User: The target is a PTS EIIB type-3 domain-containing protein from Bacillota.

Target sequence: MNVLLVCQAGMSTAILCKKISEVAEKAGQSLHIEAVGLEKVGPKSQAKQLVMLAPQVRYAVPNVRKEVPAKIPIMVINSTDFGLMNAEGVYQNMMTVVESRK

Starting minibinder sequence: RSLEERVKEHLEVILKFAKENGIEIEEYRLEAYPFKDKEGNKKLAIDITFRKKGEKSMDATNEFFLTIDENDNIKSLALWEFDKFGGAKFIKEQ

Folding the sequences together gives this model.
């Protein structure tokens, strides 16, 4: 499963992405997360199954929807989970959003 | 013009949109975010999170998103819904 994480320019999400990938691995879920800034969302979303926004860019949801293929779901990461690096919470919410689109 | 003055000036536009669409807001929280678009133009995103009258659950939120430019021209106004997992749905736009 290929996922796009949208964050502010210059923000480091490497630790959170690594932790989410470790949660997915333990659950037997193939997962690849690519982190980009808002300016790259359109080109980078084409082959993704989910676009998730860091809470700091929640305001950009309407613009992201316009640039992302309509079939691809969009979510915003809960700000508490993001700040605490709660990768298990983020992973469970990601999977619920993706599965509910069926 | 200050960020607060610009936000207050446009709050009325958002609340009018809600009323015109039969939305009775019981409570709301307002946030404003200066940003640059992909062409480098400065804009302001105004986000109102609200709960409709009669809703008892805190598991879903509704939000209006208004975007304005430096000259206070409205670029977009839309209603969105977010579920408790963070999933976003477009509902309507002006």
């Amino acid at each position: 499963m290929n996922v796009l994480l949208v964050c502010q320019a210059g923000m480091s999400t490497a630790i959170l992405c690594k932790k989410i990938s470790e949660v997915a691995e333990k659950a037997g879920q193939s997962l690849h997360i690519e982190a980009v800034g808002l300016e790259k969302v359109g080109p980078k979303s084409q082959a993704k199954q989910l676009v998730m926004l860091a809470p700091q860019v929640r305001y950009a949801v309407p613009n992201v929807r316009k640039e992302v293929p309509a079939k691809i779901p969009i979510m915003v990461i809960n700000s508490t989970d993001f700040g605490l690096m709660n990768a298990e919470g983020v992973y469970q919410n990601m999977m619920t959003v993706v599965e509910s689109r069926k | 013009r200050s960020l607060e003055e610009r936000v207050k000036e446009h709050l009325e536009v958002i609340l009018k949109f809600a009323k015109e669409n039969g939305i009775e807001i019981e409570e709301y929280r307002l946030e404003a975010y200066p940003f640059k678009d992909k062409e480098g133009n400065k804009k302001l995103a105004i986000d109102i999170t609200f709960r409709k009258k009669g809703e008892k659950s805190m598991d879903a939120t509704n939000e209006f998103f208004l975007t304005i430019d430096e000259n206070d021209n409205i670029k977009s106004l839309a209603l969105w819904e977010f579920d408790k997992f963070g999933g976003a749905k477009f509902i309507k736009e002006q």

Advisor: Every structure and effect described here comes from comparing computed predictions, not from measurement.

User: What happens with the binder changes Tyr33→Lys/Phe85→Tyr?

Advisor: In the starting design, the parent for this round, Tyr33 rests against target Tyr59, and Phe85 reaches from a loop to target Asn93 and Thr96. The variant is expected to be a much weaker binder. It has no reliable predicted placement, so its contacts are unknown, and either change could be responsible.

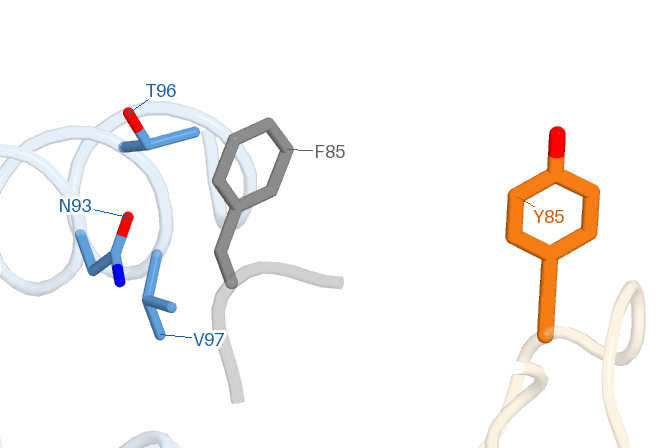
Phe85→Tyr laid onto the parent's pose near target Asn93, Thr96 and Val97, with the old side chain gray, the new one orange and target residues blue. Throughout, dashed lines are the polar contacts of just the one model drawn; the text counts only contacts that most of the models share.

User: What about Lys38→Glu?

Advisor: Lys38, in a binder loop, forms a salt bridge with target Glu67. Reversing its charge is expected to reduce affinity. The binder's position becomes uncertain, plausibly because an attraction gives way to repulsion between two acidic side chains.

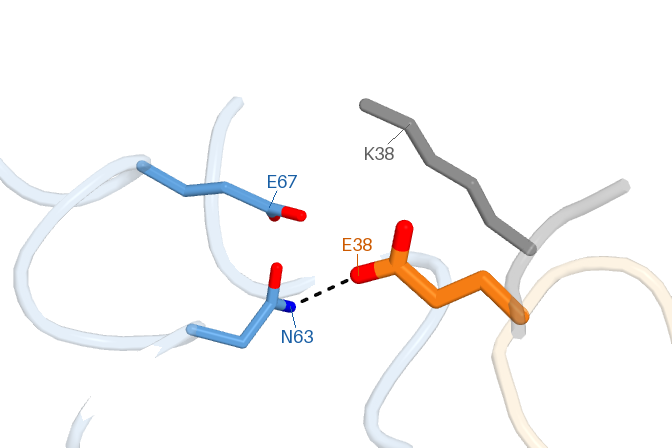
Lys38→Glu with target Asn63 and Glu67.

User: How does Phe65→Met/Gly87→Met fare?

Advisor: Phe65, on the binder's third strand, touches target Tyr59 and Pro62, while Gly87, on the fifth, only grazes target Ile74, Met75 and Val97. Affinity is expected to stay about the same, so the parent is kept. Met65 meets target Val61 and Pro62, and Met87 reaches target Val97 and Arg101. A gain at one site may offset a loss at the other, or both changes may matter little.

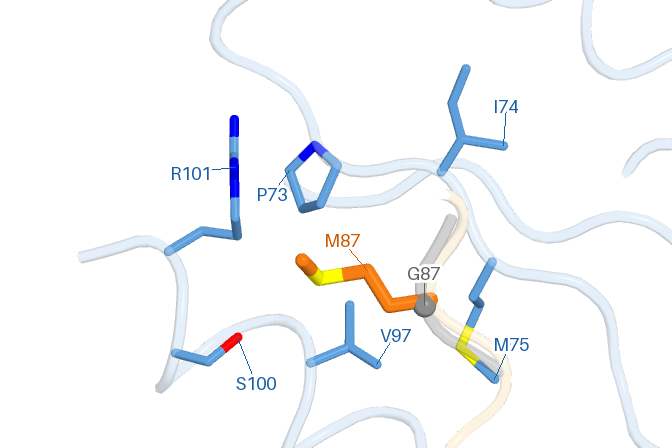
Gly87→Met with target Ile74, Met75, Val97 and Arg101.

User: And Gly86→Phe?

Advisor: Gly86, on the binder's fifth strand, makes a backbone-to-backbone hydrogen bond with target Val76. This change is expected to reduce affinity sharply. No dependable arrangement of the complex emerges. With the two backbones so close, there is probably no room for a ring where glycine has only a hydrogen.

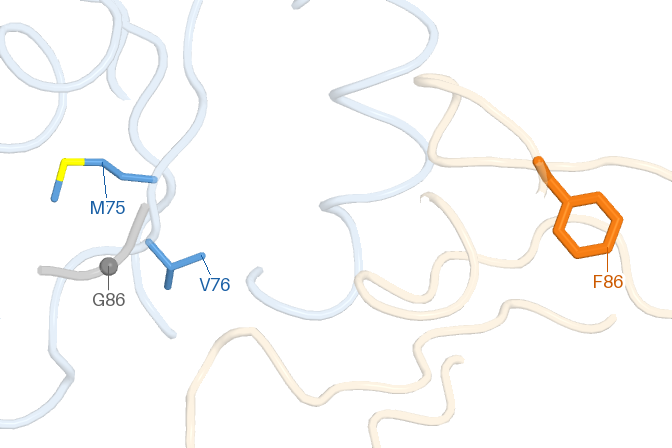
Gly86→Phe laid onto the parent's pose, with target Met75 and Val76.

User: What does Gly87→Val do?

Advisor: Binder Gly87 has no side chain to offer target Ile74, Met75 and Val97, which it hardly contacts. With valine, the design is expected to be a much stronger binder, and it becomes the parent. Val87 settles against target Val97. Elsewhere, binder Asp47 gains contact with target Tyr59, and binder Ala88 loses its packing against target Ile74. Valine probably fills a small hydrophobic gap, and its branching next to the backbone suits a strand far better than flexible glycine does.

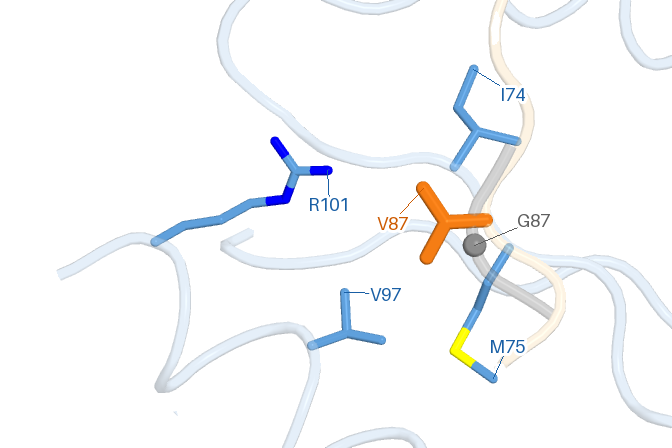
Gly87→Val with target Ile74, Met75, Val97 and Arg101.

User: How about Phe82→Lys?

Advisor: In the parent, Phe82 extends from the fourth strand to target Arg58, Val61 and Val76. Lysine here is expected to reduce affinity greatly. The binder adopts a different pose, with Lys82 making no lasting contact. The two target valines likely need a hydrophobic partner, and a positive charge would also be poorly placed near target Arg58.

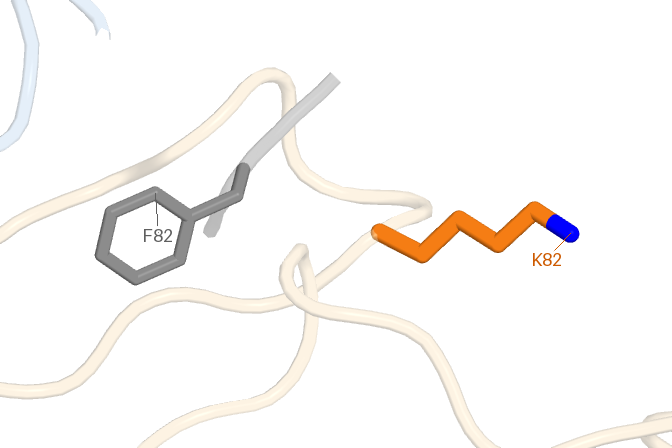
Phe82→Lys with the parent laid onto the new pose and no target residue near enough to draw.

User: What comes of Asp47→Ile?

Advisor: Asp47, on the binder's second strand, lies against target Tyr59. The change is expected to enhance affinity greatly and is carried forward with Val87. Ile47 touches both Arg58 and Tyr59 of the target, probably giving the ring a nonpolar neighbor in place of a charge that is costly to bury.

The surroundings of target Arg58 change too. It gains a salt bridge with binder Glu31 and contact with binder Tyr33, leaves binder Phe82, and comes near the like charge of binder Arg29.

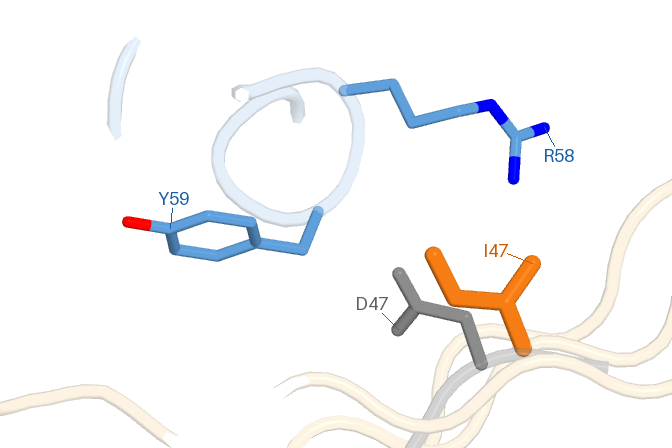
Asp47→Ile with target Arg58 and Tyr59.

User: And Phe65→Ile?

Advisor: Binder Phe65 now covers target Tyr59, Val61 and Pro62. The variant is expected to bind about as well as the parent, which stays. Of those three, Ile65 touches only Pro62. Meanwhile, binder Tyr33 trades packing for a hydrogen bond with target Arg58, and binder Glu63 leans against that arginine. These adjustments may compensate, and the position seems to tolerate a smaller hydrophobic residue.

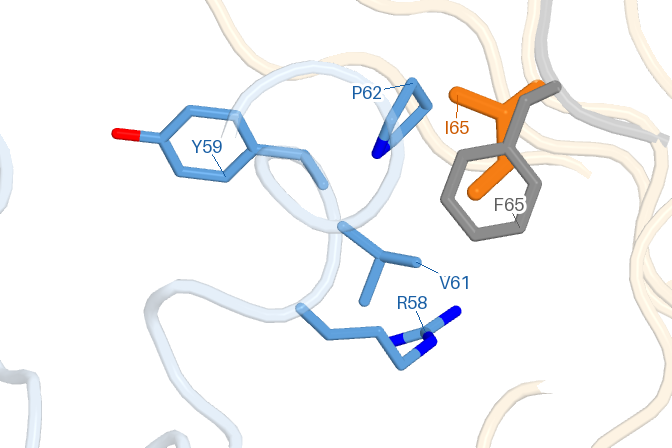
Phe65→Ile with target Arg58, Tyr59, Val61 and Pro62.

User: What is the effect of Phe85→Tyr/Val87→Ile?

Advisor: Binder Phe85 lies along a target helix at Asn93, Thr96 and Val97, and binder Val87 shares the contact with Val97. The pair is expected to reduce affinity. Tyr85 keeps target Asn93 and Thr96 but loses Val97, while Ile87 touches target Met75 and Val97. Target Arg58 gains a hydrogen bond with binder Thr49 and loses contact with binder Tyr33. The added hydroxyl or the added methyl may disturb a close fit, but this round cannot separate them.

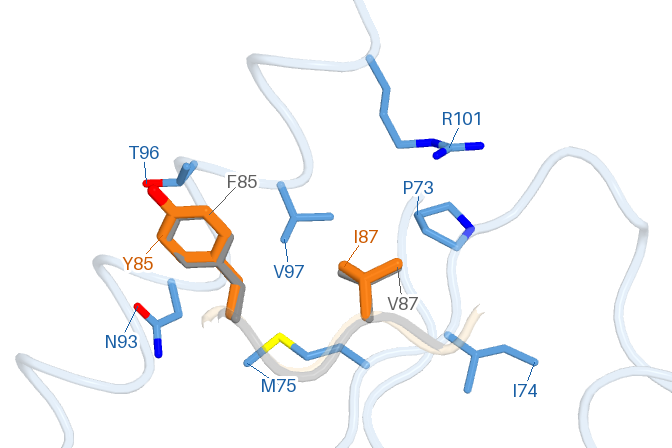
Phe85→Tyr/Val87→Ile with target Met75, Asn93, Thr96 and Val97.

User: What about Glu31→Arg/Gly86→Ala?

Advisor: Glu31, on the binder's first strand, forms a salt bridge with target Arg58, and binder Gly86 bonds to the backbone of target Val76. This design is expected to be a far weaker binder. Its placement is too uncertain for contacts to be read. Arg31 could repel target Arg58, and even alanine could crowd the paired backbones, but neither change is isolated here.

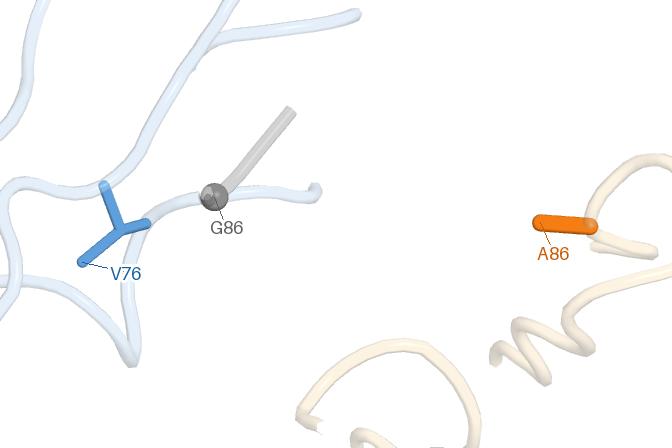
Gly86→Ala laid onto the parent's pose, with target Val76.

User: How does Val87→Leu turn out?

Advisor: The parent's Val87 sits against target Val97. Leucine is expected to reduce affinity severely. The pose shifts, Leu87 finds no consistent partner, and binder Tyr33 and Phe85 lose target Arg58 and Val97, respectively. Leucine is longer than valine and branches farther from the backbone, so shape appears to matter here as well as hydrophobicity.

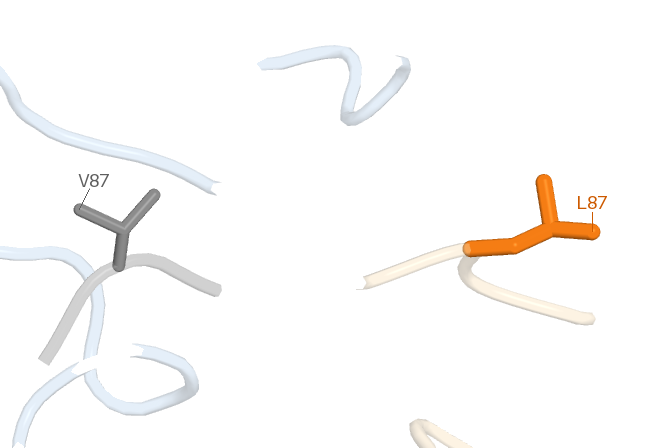
Val87→Leu with the parent laid onto the new pose and no target residue close enough to show.

User: And Tyr33→Gln?

Advisor: Tyr33, on the binder's first strand, contacts target Arg58 and Tyr59. The glutamine variant is expected to be a weaker binder. Gln33 still touches target Tyr59 and hydrogen-bonds to its backbone, but target Arg58 loses its salt bridge with binder Glu31 and is no longer near binder Arg29. The new bond apparently cannot replace a broad ring that may also help position the target's arginine.

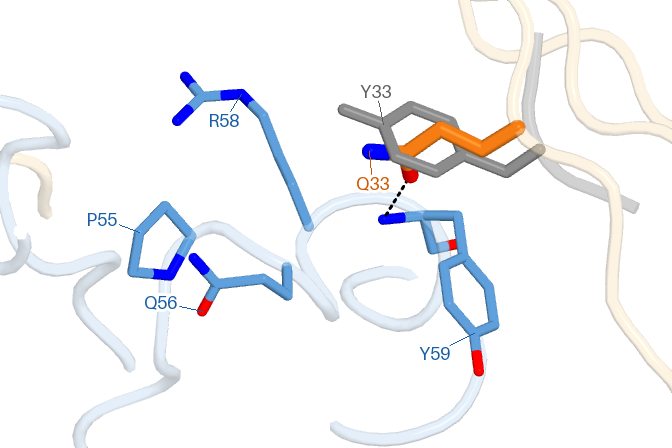
Tyr33→Gln with target Pro55, Gln56, Arg58 and Tyr59.

User: What happens with Val87→Asp?

Advisor: Binder Val87 gives target Val97 a nonpolar partner. Aspartate is expected to reduce affinity by a wide margin. Asp87 still touches target Val97 and adds a salt bridge to target Arg101, but binder Phe85 loses target Val97 and binder Tyr33 loses target Arg58. The salt bridge probably does not repay the cost of putting a charge against a hydrophobic patch, and aspartate also suits strands poorly.

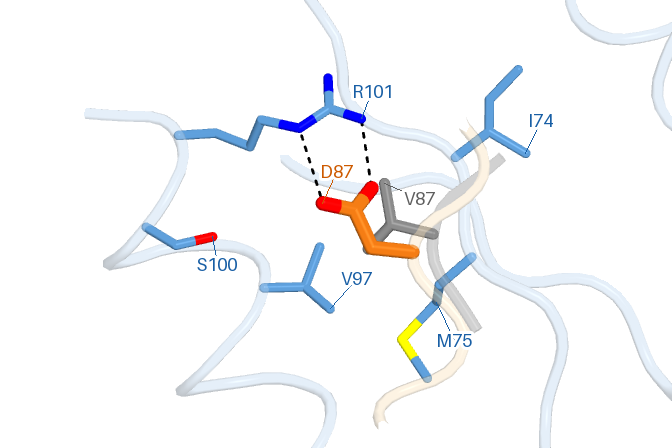
Val87→Asp with target Ile74, Met75, Val97 and Arg101.

User: What does Glu63→Tyr do?

Advisor: From the binder's third strand, Glu63 makes a salt bridge with target Arg58. The result is expected to be a much weaker binder. Tyr63 rests against that arginine, which moves away from binder Arg29 and hydrogen-bonds to binder Tyr33 instead of packing with it. The likely cost is the lost negative charge, which contact with a neutral ring does not make up for.

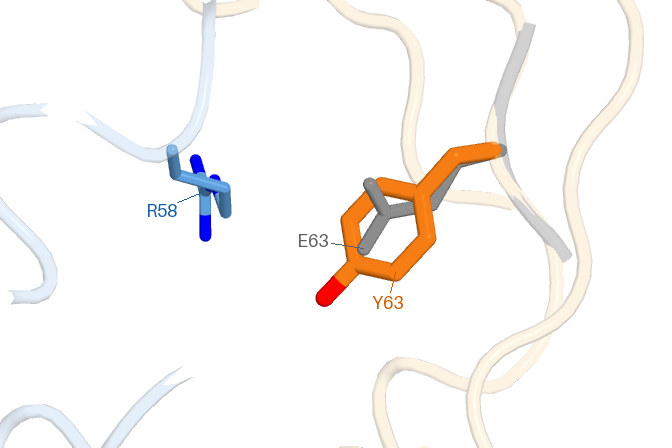
Glu63→Tyr with target Arg58.

User: How about Ile48→Leu/Trp80→Tyr?

Advisor: Ile48, on the binder's second strand, has no regular contact with the target, while Trp80, on the fourth, covers target Val61, Pro62 and Arg65. Together the changes are expected to enhance affinity, and both join the parent. Tyr80 keeps the same three partners, and Leu48 still has none. Binder Lys38 gains contact with target Glu39, and binder Glu93 forms a salt bridge with target Lys66. A smaller ring or altered packing within the binder may let it settle differently, but neither change can be credited alone.

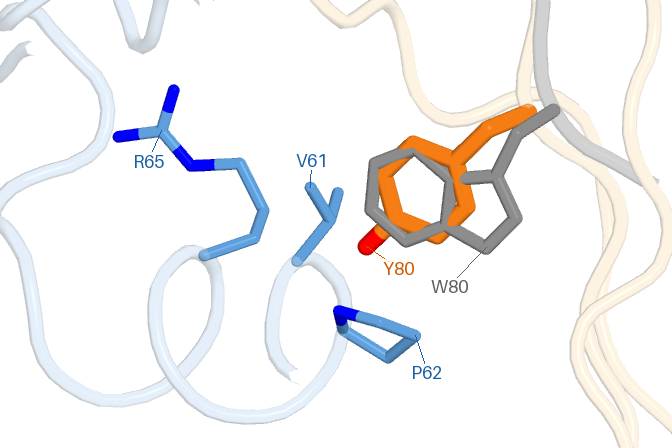
Trp80→Tyr with target Val61, Pro62 and Arg65.

User: And Gly86→Tyr?

Advisor: Binder Gly86 still holds its backbone hydrogen bond with target Val76. Tyrosine is expected to reduce affinity drastically, so the parent stands. The predictions give no trustworthy pose. As with phenylalanine, the ring probably keeps the two backbones from pairing.

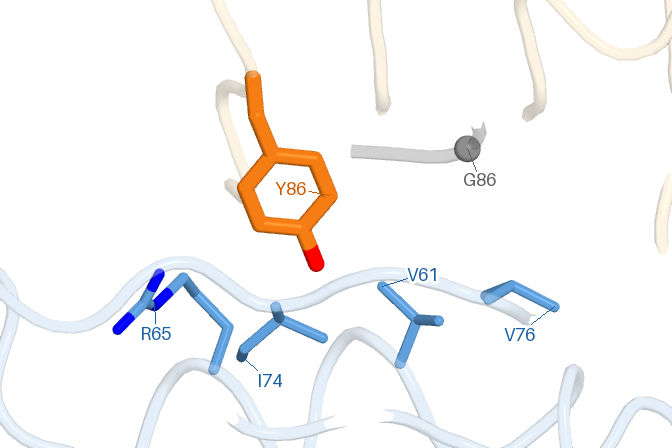
Gly86→Tyr laid onto the parent's pose, with target Val61, Arg65, Ile74 and Val76.

User: Which design ranks best overall?

Advisor: The one carrying Asp47→Ile/Ile48→Leu/Trp80→Tyr/Gly87→Val. It is expected to be a much stronger binder than the start, and its interface is predicted with confidence.

Final sequence: RSLEERVKEHLEVILKFAKENGIEIEEYRLEAYPFKDKEGNKKLAIILTFRKKGEKSMDATNEFFLTIDENDNIKSLALYEFDKFGVAKFIKEQ

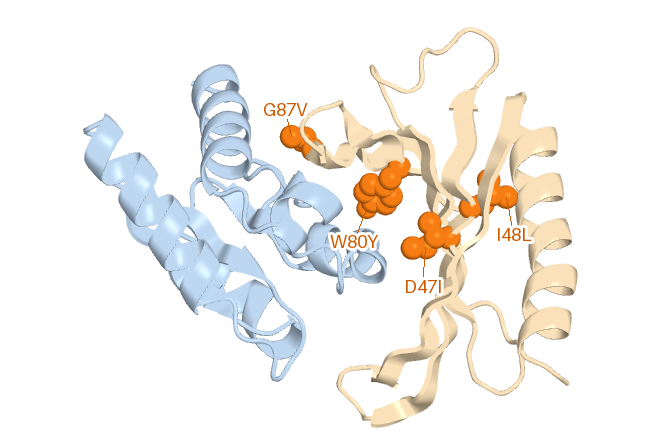
The whole final complex, with the target pale blue, the binder pale orange and the side chains that differ from the start as orange spheres.

User: What does this target want from a binder?

Advisor: The predictions favor a binder strand paired with the target's, through backbone hydrogen bonds from binder Gly86 and Ala88 to target Val76 and Ile74. Position 86 is best left as glycine, since every variant replacing it fares far worse, although alanine appears only with another change. At binder position 87, compact valine suits target Val97, and leucine and aspartate are to be avoided. Methionine and isoleucine cannot be judged separately from their accompanying changes.

They also favor a hydrophobic face over target Tyr59, Val61 and Pro62. Binder Tyr33, Phe35, Ala45 and Ile47 surround the target's tyrosine, with a ring preferred to glutamine at 33 and a nonpolar residue to aspartate at 47. Binder Phe82 spans target Val61 and Val76, where lysine is strongly disfavored, and binder Phe85 covers the helix at target Val97. There is more freedom at binder position 65, which accepts isoleucine, and at 80, where tyrosine reaches the same partners as tryptophan.

Around that face, the predictions favor complementary charges: binder Glu31 and Glu63 for target Arg58, binder Lys38 for target Glu67, and binder Glu93 for target Lys66. They argue against removing the charge at 63 or reversing it at 38, and against trading well-fitted hydrophobic packing for a new hydrogen bond or salt bridge.